# Notes on designing a nanobody against a molybdopterin synthase sulfur carrier subunit

Target, the molybdopterin synthase sulfur carrier subunit from the Terrabacteria group: MATIRIPTPMRRYTNGERLITVTAGTLAAAIADLDRRFPGVRERLLDGEGQLHRFVSVFVGEEDVRLLQGLETPVDEQTEISIIPAMAGGGH

Starting nanobody, the first parent sequence, numbered sequentially along the chain: DVQLVESGGGLVQAGGSLRVSCAASGRLSSILAFGWFRQAPGKEREFVAAIYWRRGTTYYADSVKGRFTISRDSAKNTVYLQMNSLKPEDTAVYYCAASETGYRKLLTLAGAYDYWGQGTQVTVSS

Predicted starting complex, target first:
């Protein structure tokens, strides 16, 4: 199982929860599991083509998944998945 | 739930020193780290320094390393930024921020901080 840290702007989509445990082997599977439990959260992370929004960064541990395998990046129970909104979105 | 209030900003001549403070209050149990960011007019907010609350481990942006020191007083729930050898390019609004993440590389990212203060102005005259 992996843990997803939900940033403050997204917590209204997870019933206020800041840490969500999911059963997954990849980031894609983790997002799918998260969306099964909190319908609608997928659209906050992925665009219409199934890719991460450019306004969102996702880290597995300390590494940005765009520098790894993207949505196919392996995840495990020793690391935390962090969703980091871009400051441009918070800057308006 | 968490409030951060900066103080201690002001006008200082180049080469001078200034200490800014950040008083934290509210529900601090989930906070793992505090950071200082700064923003000059027309520029993006940039990372300055971070400190892990419990361990006291510190991290600095390269532009301030050796000149600035972040510290904390856990009894007062206060974080400090001691700024020495100030330069005109250090002129900015300095913001205190608090994060619930434990990952070091994320501490340089403003988006990893959930709580922010109002900022305090530091002006360095040449």
């Amino acid at each position: 199982m992996a843990t997803i840290r939900i940033p403050t702007p997204m917590r209204r989509y997870t019933n206020g929860e800041r840490l969500i445990t999911v059963t997954a082997g990849t980031l894609a599977a983790a997002i799918a599991d998260l969306d099964r439990r909190f319908p609608g959260v997928r659209e906050r992370l992925l665009d219409g083509e199934g890719q991460l929004h450019r306004f969102v960064s996702v880290f597995v541990g300390e590494e940005d998944v765009r520098l790894l395998q993207g949505l196919e990046t392996p995840v495990d129970e020793q690391t935390e998945i962090s969703i980091i909104p871009a400051m441009a979105g918070g800057g308006h | 739930d968490v409030q951060l209030v900066e103080s201690g900003g002001g006008l200082v001549q180049a080469g001078g020193s200034l200490r800014v403070s950040c008083a934290a209050s509210g529900r601090l149990s989930s906070i793992l780290a505090f950071g200082w960011f700064r923003q000059a007019p027309g520029k993006e907010r940039e990372f300055v320094a971070a400190i892990y609350w419990r361990r006291g481990t510190t991290y600095y942006a390269d532009s301030v390393k050796g000149r600035f020191t972040i510290s904390r007083d856990s009894a007062k729930n206060t974080v400090y930024l001691q700024m020495n050898s100030l330069k005109p390019e250090d002129t900015a609004v300095y913001y205190c921020a608090a994060s619930e993440t434990g990952y070091r590389k994320l501490l340089t990212l403003a988006g990893a901080y959930d709580y922010w203060g109002q900022g305090t102005q530091v002006t360095v005259s040449s």

The structures and binding effects below are plausible, but all are computed predictions, not measurements.

**Step 1.** Note on Glu100Tyr, Lys105Gln and Gly111Ile, all in the binder's third loop (CDR3): predicted binding goes down sharply. In the parent sequence, Glu100 forms salt bridges with the target's Arg5, Arg11 and Arg18, and Lys105 forms one with the target's Glu63. Gly111 only brushes Ile84 and Pro85. The model cannot place the new side chains reliably. A likely reason is lost charge pairing, since neither Tyr nor Gln is charged, but the three edits are not separated. None is kept.

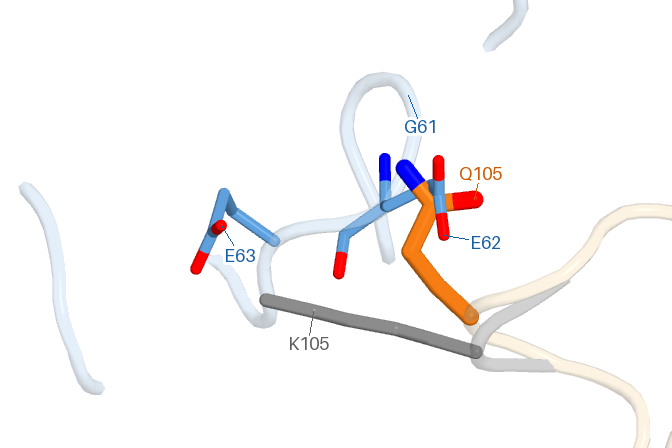
Close-up of Lys105Gln laid onto the earlier pose, with the old side chain gray, the new one orange and target residues Gly61, Glu62 and Glu63 blue. Each close-up shows one of several predicted models, with close polar atoms joined by dashes; a bond that most other predictions lack is treated as absent in the text.

**Step 2.** The model suggests that Lys105Leu, Ala110Gly and Gly111Ser, again in CDR3, leave affinity for the target far lower than before. Lys105 starts out packed against the target's Glu62 and paired with Glu63, while Ala110 has no steady contact and Gly111 makes only a faint one. No trustworthy pose emerges for the variant. Leu is greasy and uncharged, so it probably suits this acidic patch poorly, though the other two edits may share the blame. The parent sequence stays as it was.

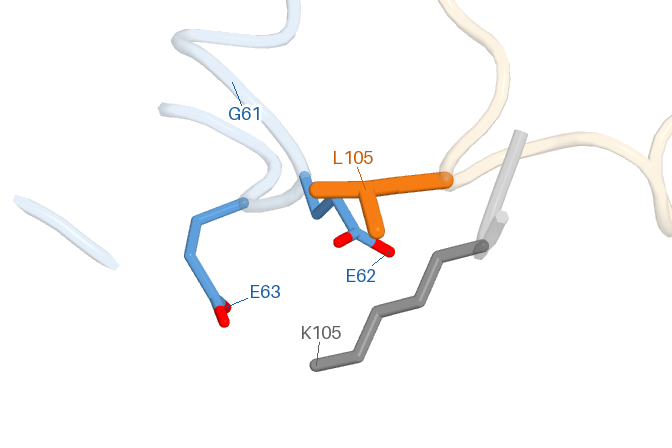
Close-up of Lys105Leu laid onto the earlier pose, with target residues Gly61, Glu62 and Glu63.

**Step 3.** After Thr101Glu, Tyr103Gln and Asp114Tyr, the binder is predicted to hold on to the target much more loosely than the parent sequence does. Before the edits, the binder's Tyr103 packs on the target's Gly61, Glu62 and Glu80, and its side chain hydrogen-bonds to the backbone of Glu80. Asp114 hydrogen-bonds to Thr8 and pairs with Arg11, and Thr101 lies near Arg5. The new contacts cannot be read with confidence. Gln lacks an aromatic ring and Tyr lacks Asp's negative charge, so either swap could plausibly hurt. All three are dropped.

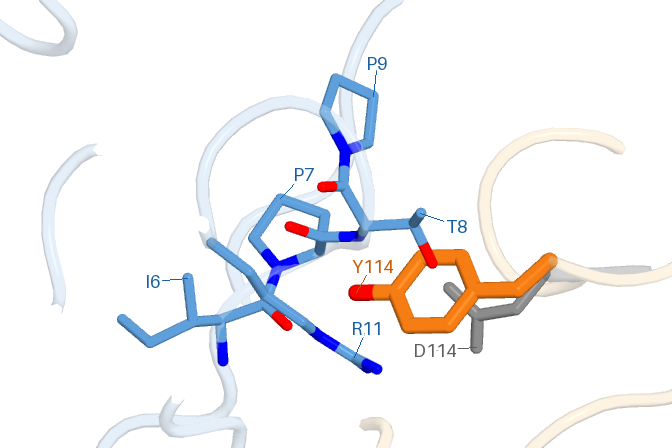
Close-up of Asp114Tyr laid onto the earlier pose, with target residues Ile6, Pro7, Thr8, Pro9 and Arg11.

**Step 4.** With Ser30Trp, Lys105Arg and Ala110Pro applied, binding to the target is presumably enhanced. Residue 30 sits in the first loop (CDR1), where Ser barely reaches the target's Arg18 and Trp packs on it. Arg105 repeats what Lys105 did: a backbone hydrogen bond to Glu62, packing on Glu62 and a salt bridge with Glu63. Residue 110 has no steady contact either way. The larger aromatic surface over Arg18 is the clearest change and may contribute, but the step does not isolate it. All three edits join the parent sequence.

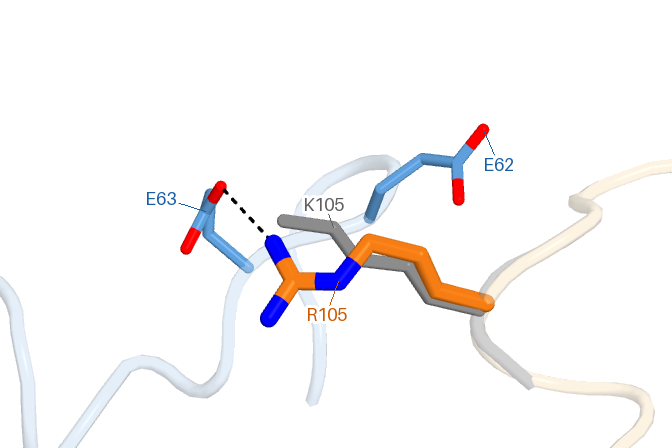
Close-up of Lys105Arg, with target residues Glu62 and Glu63.

**Step 5.** Leu106Asn, Pro110Tyr and Tyr115Leu, all in CDR3, greatly weaken predicted binding to the target. In the parent sequence, Leu106 packs on the target's Phe59, Pro110 has no steady contact, and Tyr115 only grazes Arg11. The variant's pose is too uncertain to interpret. Asn is polar and so a poor match for the aromatic Phe59, which may explain part of the drop. The parent sequence keeps Leu106, Pro110 and Tyr115.

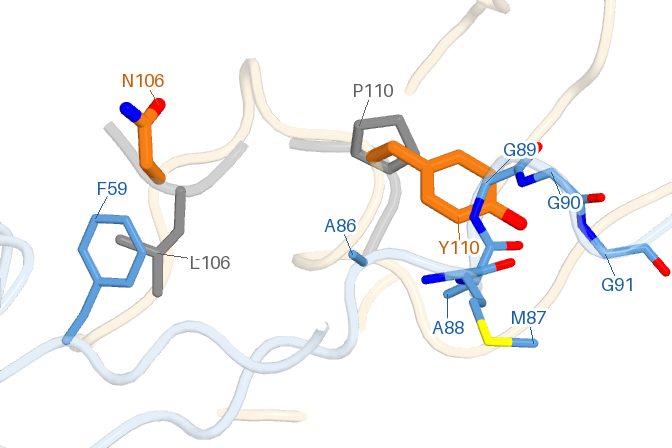
Close-up of Leu106Asn and Pro110Tyr laid onto the earlier pose, with target residues including Phe59, Ala86, Met87 and Ala88.

**Step 6.** Note on Tyr103Asn and Gly111Leu: predicted binding goes down by a wide margin. Tyr103 still packs on the target's Gly61, Glu62 and Glu80 and bonds to the backbone of Glu80, while Gly111 lies close to Ile84, Pro85 and Ala88. The model offers no dependable placement for either replacement. Asn is smaller than Tyr and has no ring, so packing is probably lost, though the bulkier residue 111 could matter as much. Neither edit is carried forward.

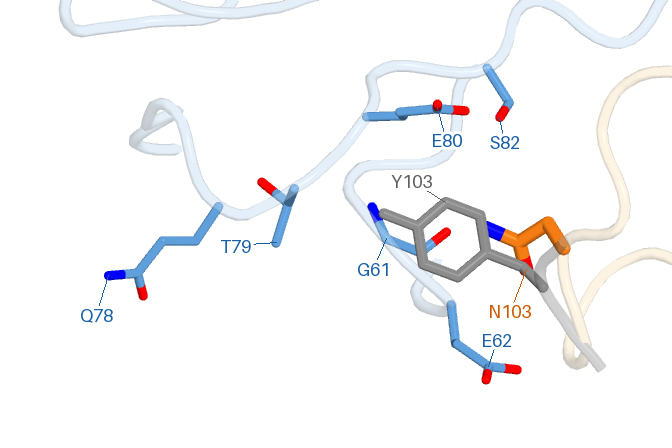
Close-up of Tyr103Asn laid onto the earlier pose, with target residues Gly61, Glu62, Gln78, Thr79, Glu80 and Ser82.

**Step 7.** The model suggests that Glu100Ile and Tyr103Val leave affinity for the target far lower than before. Glu100 is the binder's negative charge among the target's Arg5, Arg11 and Arg18, and Tyr103 covers Gly61, Glu62 and Glu80. How the variant would sit is unclear. Ile cannot pair with arginines, and Val can neither stack as a ring nor hydrogen-bond through its side chain. Both losses are plausible causes, and they cannot be told apart here. The parent sequence is unchanged.

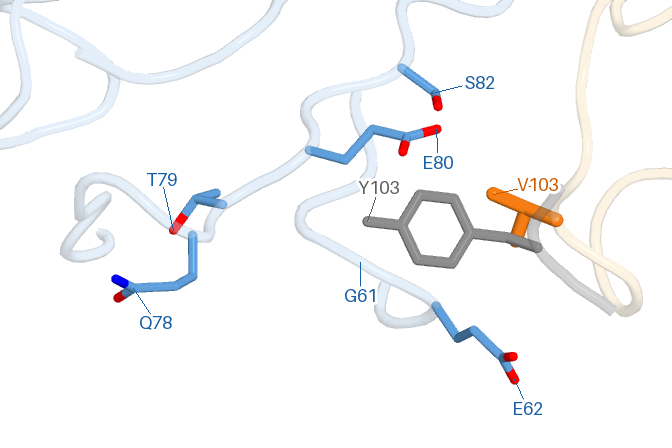
Close-up of Tyr103Val, with target residues Gly61, Glu62, Gln78, Thr79, Glu80 and Ser82.

**Step 8.** After Leu32Lys in CDR1 and Thr108Tyr in CDR3, the binder is predicted to hold on to the target more tightly than the parent sequence does. Neither original residue has a steady contact. Lys32 brings a positive charge near the target's Arg5, which on its own looks unfavorable, and Tyr108 still touches nothing steadily. Elsewhere, the backbone of the binder's Arg104 gains a hydrogen bond to Glu62. That may help, but the contacts do not really account for the gain. Both edits enter the parent sequence.

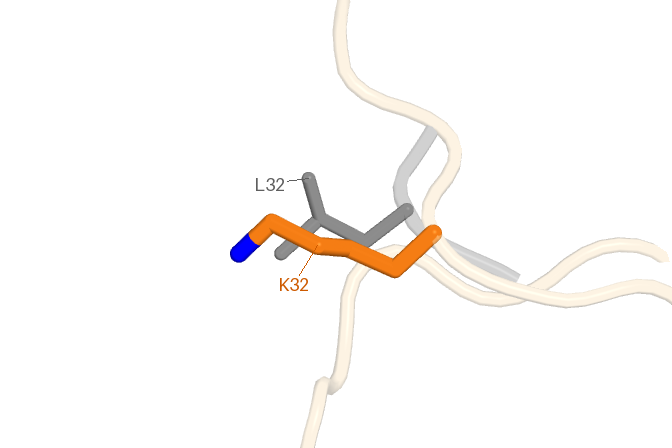
Close-up of Leu32Lys, with no target residue close enough to be drawn.

**Step 9.** With Arg105Lys and Leu109Asp applied, binding to the target is presumably much reduced. Lys105 keeps the salt bridge with the target's Glu63 but loses its backbone bond to Glu62 and its packing there. Asp109 gives up Leu109's packing on Phe59. Around them, Tyr103 shifts from Gly61 and Glu80 toward Phe59, and Arg104 loses its bond to Glu62. Since Lys105 made the full set of contacts in the starting design, the charged Asp beside an aromatic residue is the likelier culprit, though this is not proven. Arg105 and Leu109 stay.

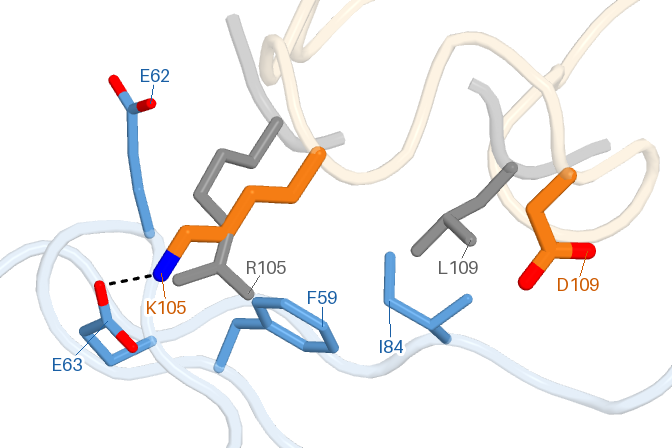
Close-up of Arg105Lys and Leu109Asp, with target residues Phe59, Glu62, Glu63 and Ile84.

**Step 10.** Leu109Met and Gly111Tyr greatly weaken predicted binding to the target. Met109 still packs on the target's Phe59, as Leu109 did. Tyr111 gains packing on Ala86, where Gly111 had only slight contact with Ile84 and Pro85. On paper this looks like an even or better trade, so the listed contacts do not explain the large drop. Both edits are set aside.

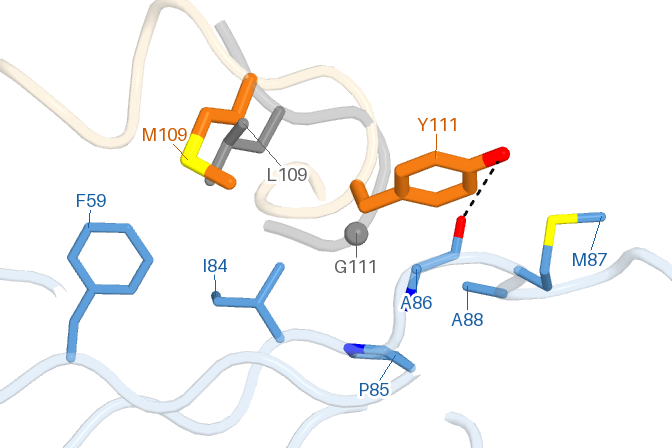
Close-up of Gly111Tyr and Leu109Met, with target residues Phe59, Ile84, Pro85, Ala86, Met87 and Ala88.

**Step 11.** Note on Ser99Ala and Asp114Ala, both in CDR3: predicted binding goes up. Residue 99 has no steady contact before or after. Asp114 gives up its salt bridge with the target's Arg11, and Ala114 instead makes a backbone hydrogen bond to Thr8. Losing a charge pair would not obviously help, so the cause remains open; the new backbone bond is one candidate. Both edits become part of the parent sequence.

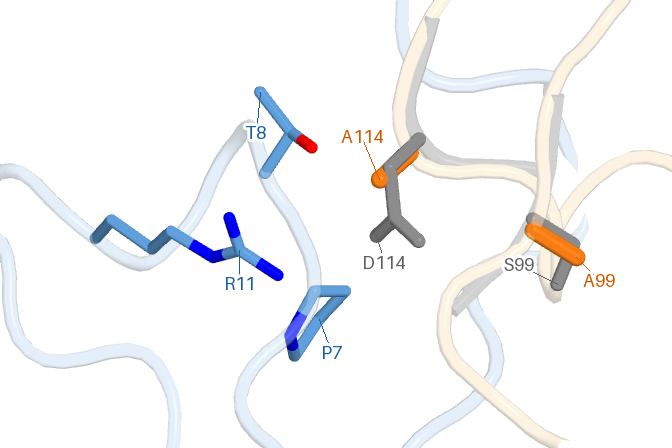
Close-up of Asp114Ala and Ser99Ala, with target residues Pro7, Thr8 and Arg11.

**Step 12.** The model suggests that Leu106Pro and Gly111Gln leave affinity for the target far lower than before. Leu106 now packs on both Phe59 and Ile84 of the target, and Gly111 remains a light neighbor of Ile84 and Pro85. The replacements have no settled position. Pro is nonpolar but smaller and more rigid than Leu, so it may fill this greasy site less well; Gln111 is an equally open suspect. The parent sequence retains Leu106 and Gly111.

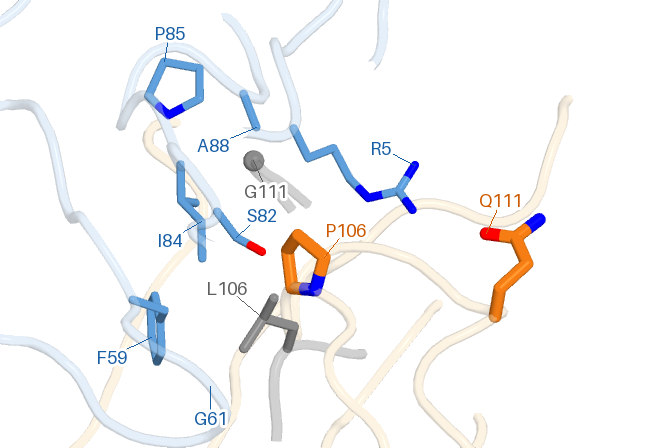
Close-up of Leu106Pro and Gly111Gln, with target residues including Phe59, Ile84, Pro85 and Ala88.

**Step 13.** After Tyr103Ala, Arg104Asn and Gly111Tyr, the binder is predicted to hold on to the target much more loosely than the parent sequence does. Tyr103 supplies packing on the target's Gly61, Glu62 and Glu80 plus the bond to Glu80's backbone, and Arg104 contributes a backbone bond to Glu62. The variant's own contacts are not resolved. Ala removes nearly all of Tyr's side chain, a probable loss, but three edits at once leave the cause unsettled. None is adopted.

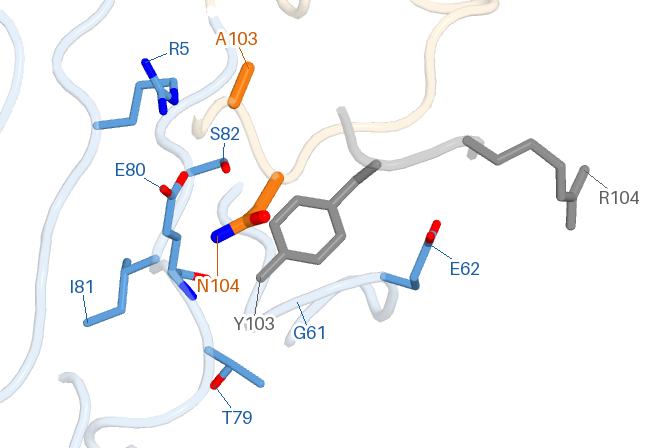
Close-up of Tyr103Ala and Arg104Asn laid onto the earlier pose, with target residues including Arg5, Gly61, Glu62 and Glu80.

**Step 14.** With Trp30Lys, Gly111Leu and Ala112Leu applied, binding to the target is presumably much reduced. Trp30 packs on the target's Arg18, while Gly111 and Ala112 sit lightly against Ile84. The model reaches no firm answer on the new arrangement. Lys30 would set a positive charge near Arg18, which is likely unfavorable, yet the two added Leu side chains could also be responsible. The parent sequence keeps all three original residues.

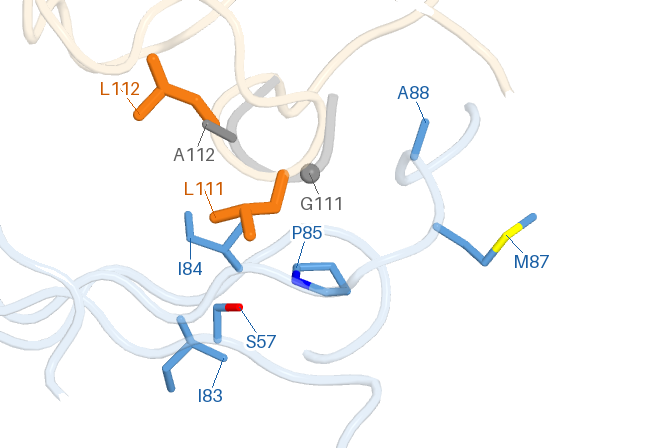
Close-up of Gly111Leu and Ala112Leu laid onto the earlier pose, with target residues including Ile83, Ile84, Pro85 and Met87.

**Step 15.** Gly111Thr and Ala112Leu greatly weaken predicted binding to the target. These CDR3 neighbors have only light contact with the target's Ile84, and Gly111 also with Pro85. Where the larger side chains would go is not predicted reliably. Both edits add bulk close to the target, so crowding is a reasonable guess. Gly111 and Ala112 remain.

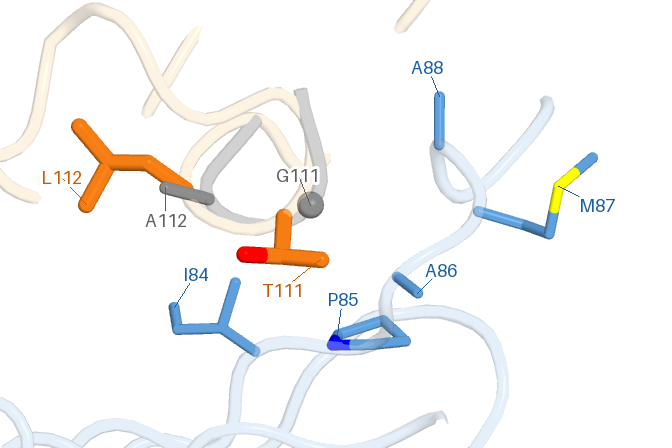
Close-up of Gly111Thr and Ala112Leu laid onto the earlier pose, with target residues Ile84, Pro85, Ala86, Met87 and Ala88.

**Step 16.** Note on Tyr103Phe and Tyr113Val: predicted binding goes down, plainly but not drastically. Phe103 keeps the packing on the target's Gly61, Glu62 and Glu80 but loses the hydrogen bond to Glu80's backbone, because Phe has no hydroxyl group. Residue 113 has no steady contact in either form. The missing bond is the likeliest reason, although Tyr113Val is not ruled out. The parent sequence holds.

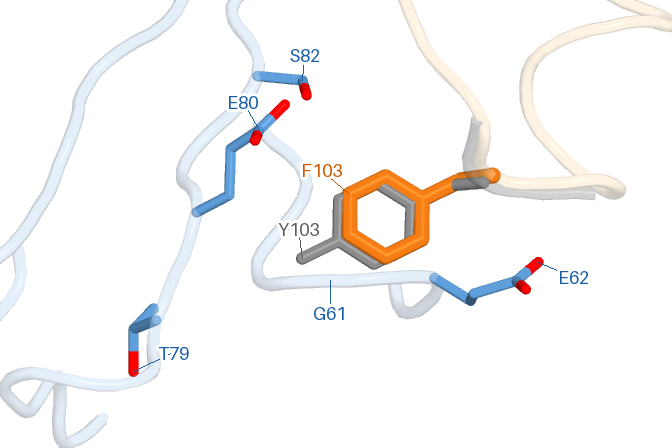
Close-up of Tyr103Phe, with target residues Gly61, Glu62, Thr79, Glu80 and Ser82.

**Step 17.** The model suggests that Glu100Tyr and Arg105Tyr leave affinity for the target far lower than before. Glu100 pairs with the target's Arg5, Arg11 and Arg18 and packs on Arg18; Arg105 pairs with Glu63 and packs on Glu62. The variant's pose cannot be trusted. Two charged residues facing opposite charges become neutral, which probably costs binding, though their shares are unknown. Both edits are rejected.

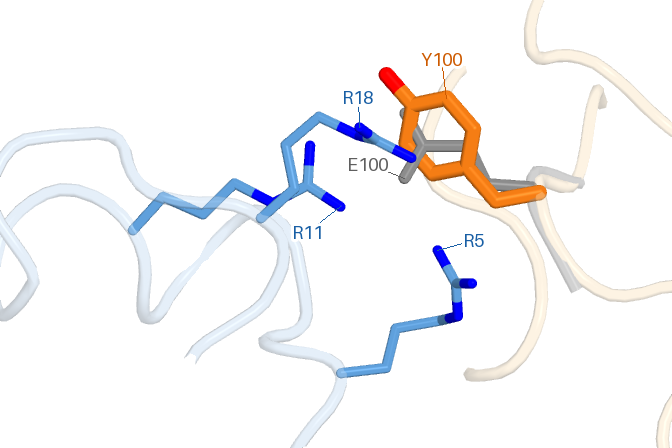
Close-up of Glu100Tyr laid onto the earlier pose, with target residues Arg5, Arg11 and Arg18.

**Step 18.** After Gly111Trp and Ala114Leu, the binder is predicted to hold on to the target much more loosely than the parent sequence does. Gly111 sits lightly by the target's Ile84 and Pro85, and Ala114 makes a backbone bond to Thr8. The new contacts are undetermined. Both edits add considerable bulk, which may not fit, but neither is tested alone. The parent sequence is again unchanged.

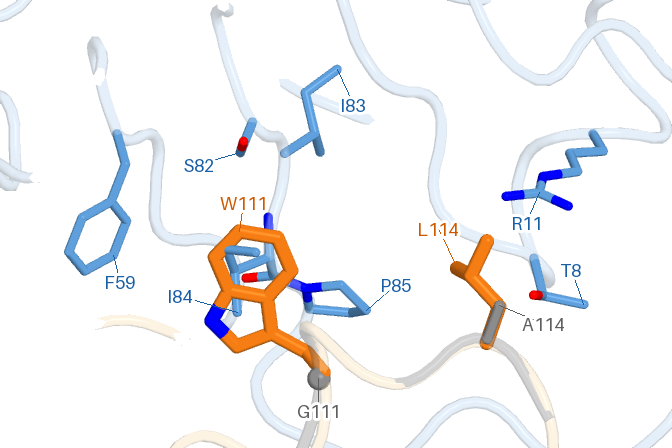
Close-up of Gly111Trp and Ala114Leu laid onto the earlier pose, with target residues including Thr8, Arg11, Ile84 and Pro85.

The best design overall is the parent sequence as it stands after step 11. It carries Ser30Trp, Leu32Lys, Ser99Ala, Lys105Arg, Thr108Tyr, Ala110Pro and Asp114Ala, and its predicted binding is far better than that of the starting nanobody.

Best design: DVQLVESGGGLVQAGGSLRVSCAASGRLSWIKAFGWFRQAPGKEREFVAAIYWRRGTTYYADSVKGRFTISRDSAKNTVYLQMNSLKPEDTAVYYCAAAETGYRRLLYLPGAYAYWGQGTQVTVSS

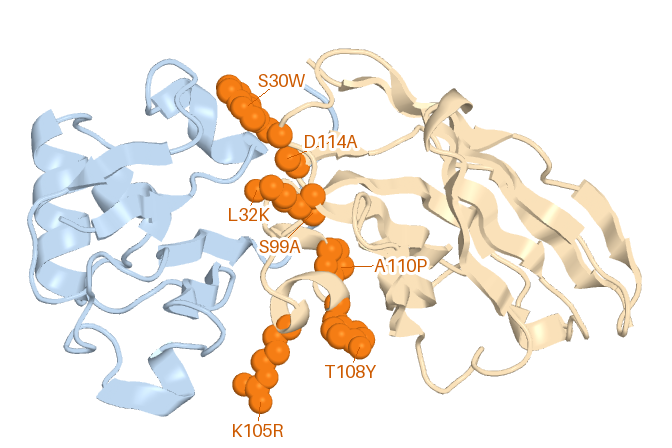
The whole final complex, with the target pale blue, the binder pale orange and the side chains that differ from the start shown as orange spheres.

**What this target wants from a binder.** The predictions favor a CDR3 that matches the target's charges. Position 100 calls for a negative side chain among Arg5, Arg11 and Arg18; Tyr and Ile both appear in failed combinations. Position 105 calls for a positive one beside Glu62 and Glu63: Lys and Arg make the same contacts there, while Gln, Leu and Tyr appear only in steps that lose badly. Position 103 favors Tyr, for its ring and its bond to Glu80's backbone. Phe seems a milder loss than Gln, Asn, Val or Ala, though each came with other edits.

Positions 106 and 109 favor Leu against Phe59. Avoid polar or charged residues there, and note that Pro106 and Met109 also sit in losing combinations. In CDR1, Trp30 over Arg18 looks useful, and Lys there looks risky. Keep position 111 as Gly: every larger residue tried, from Ser to Trp, accompanies a large predicted loss, though never alone. Small Ala at 114 belongs to a winning pair, while Tyr and Leu there belong to losing sets. The gains that came with Lys32 and Tyr108 have no clear contact to explain them, so treat those two as observations rather than rules.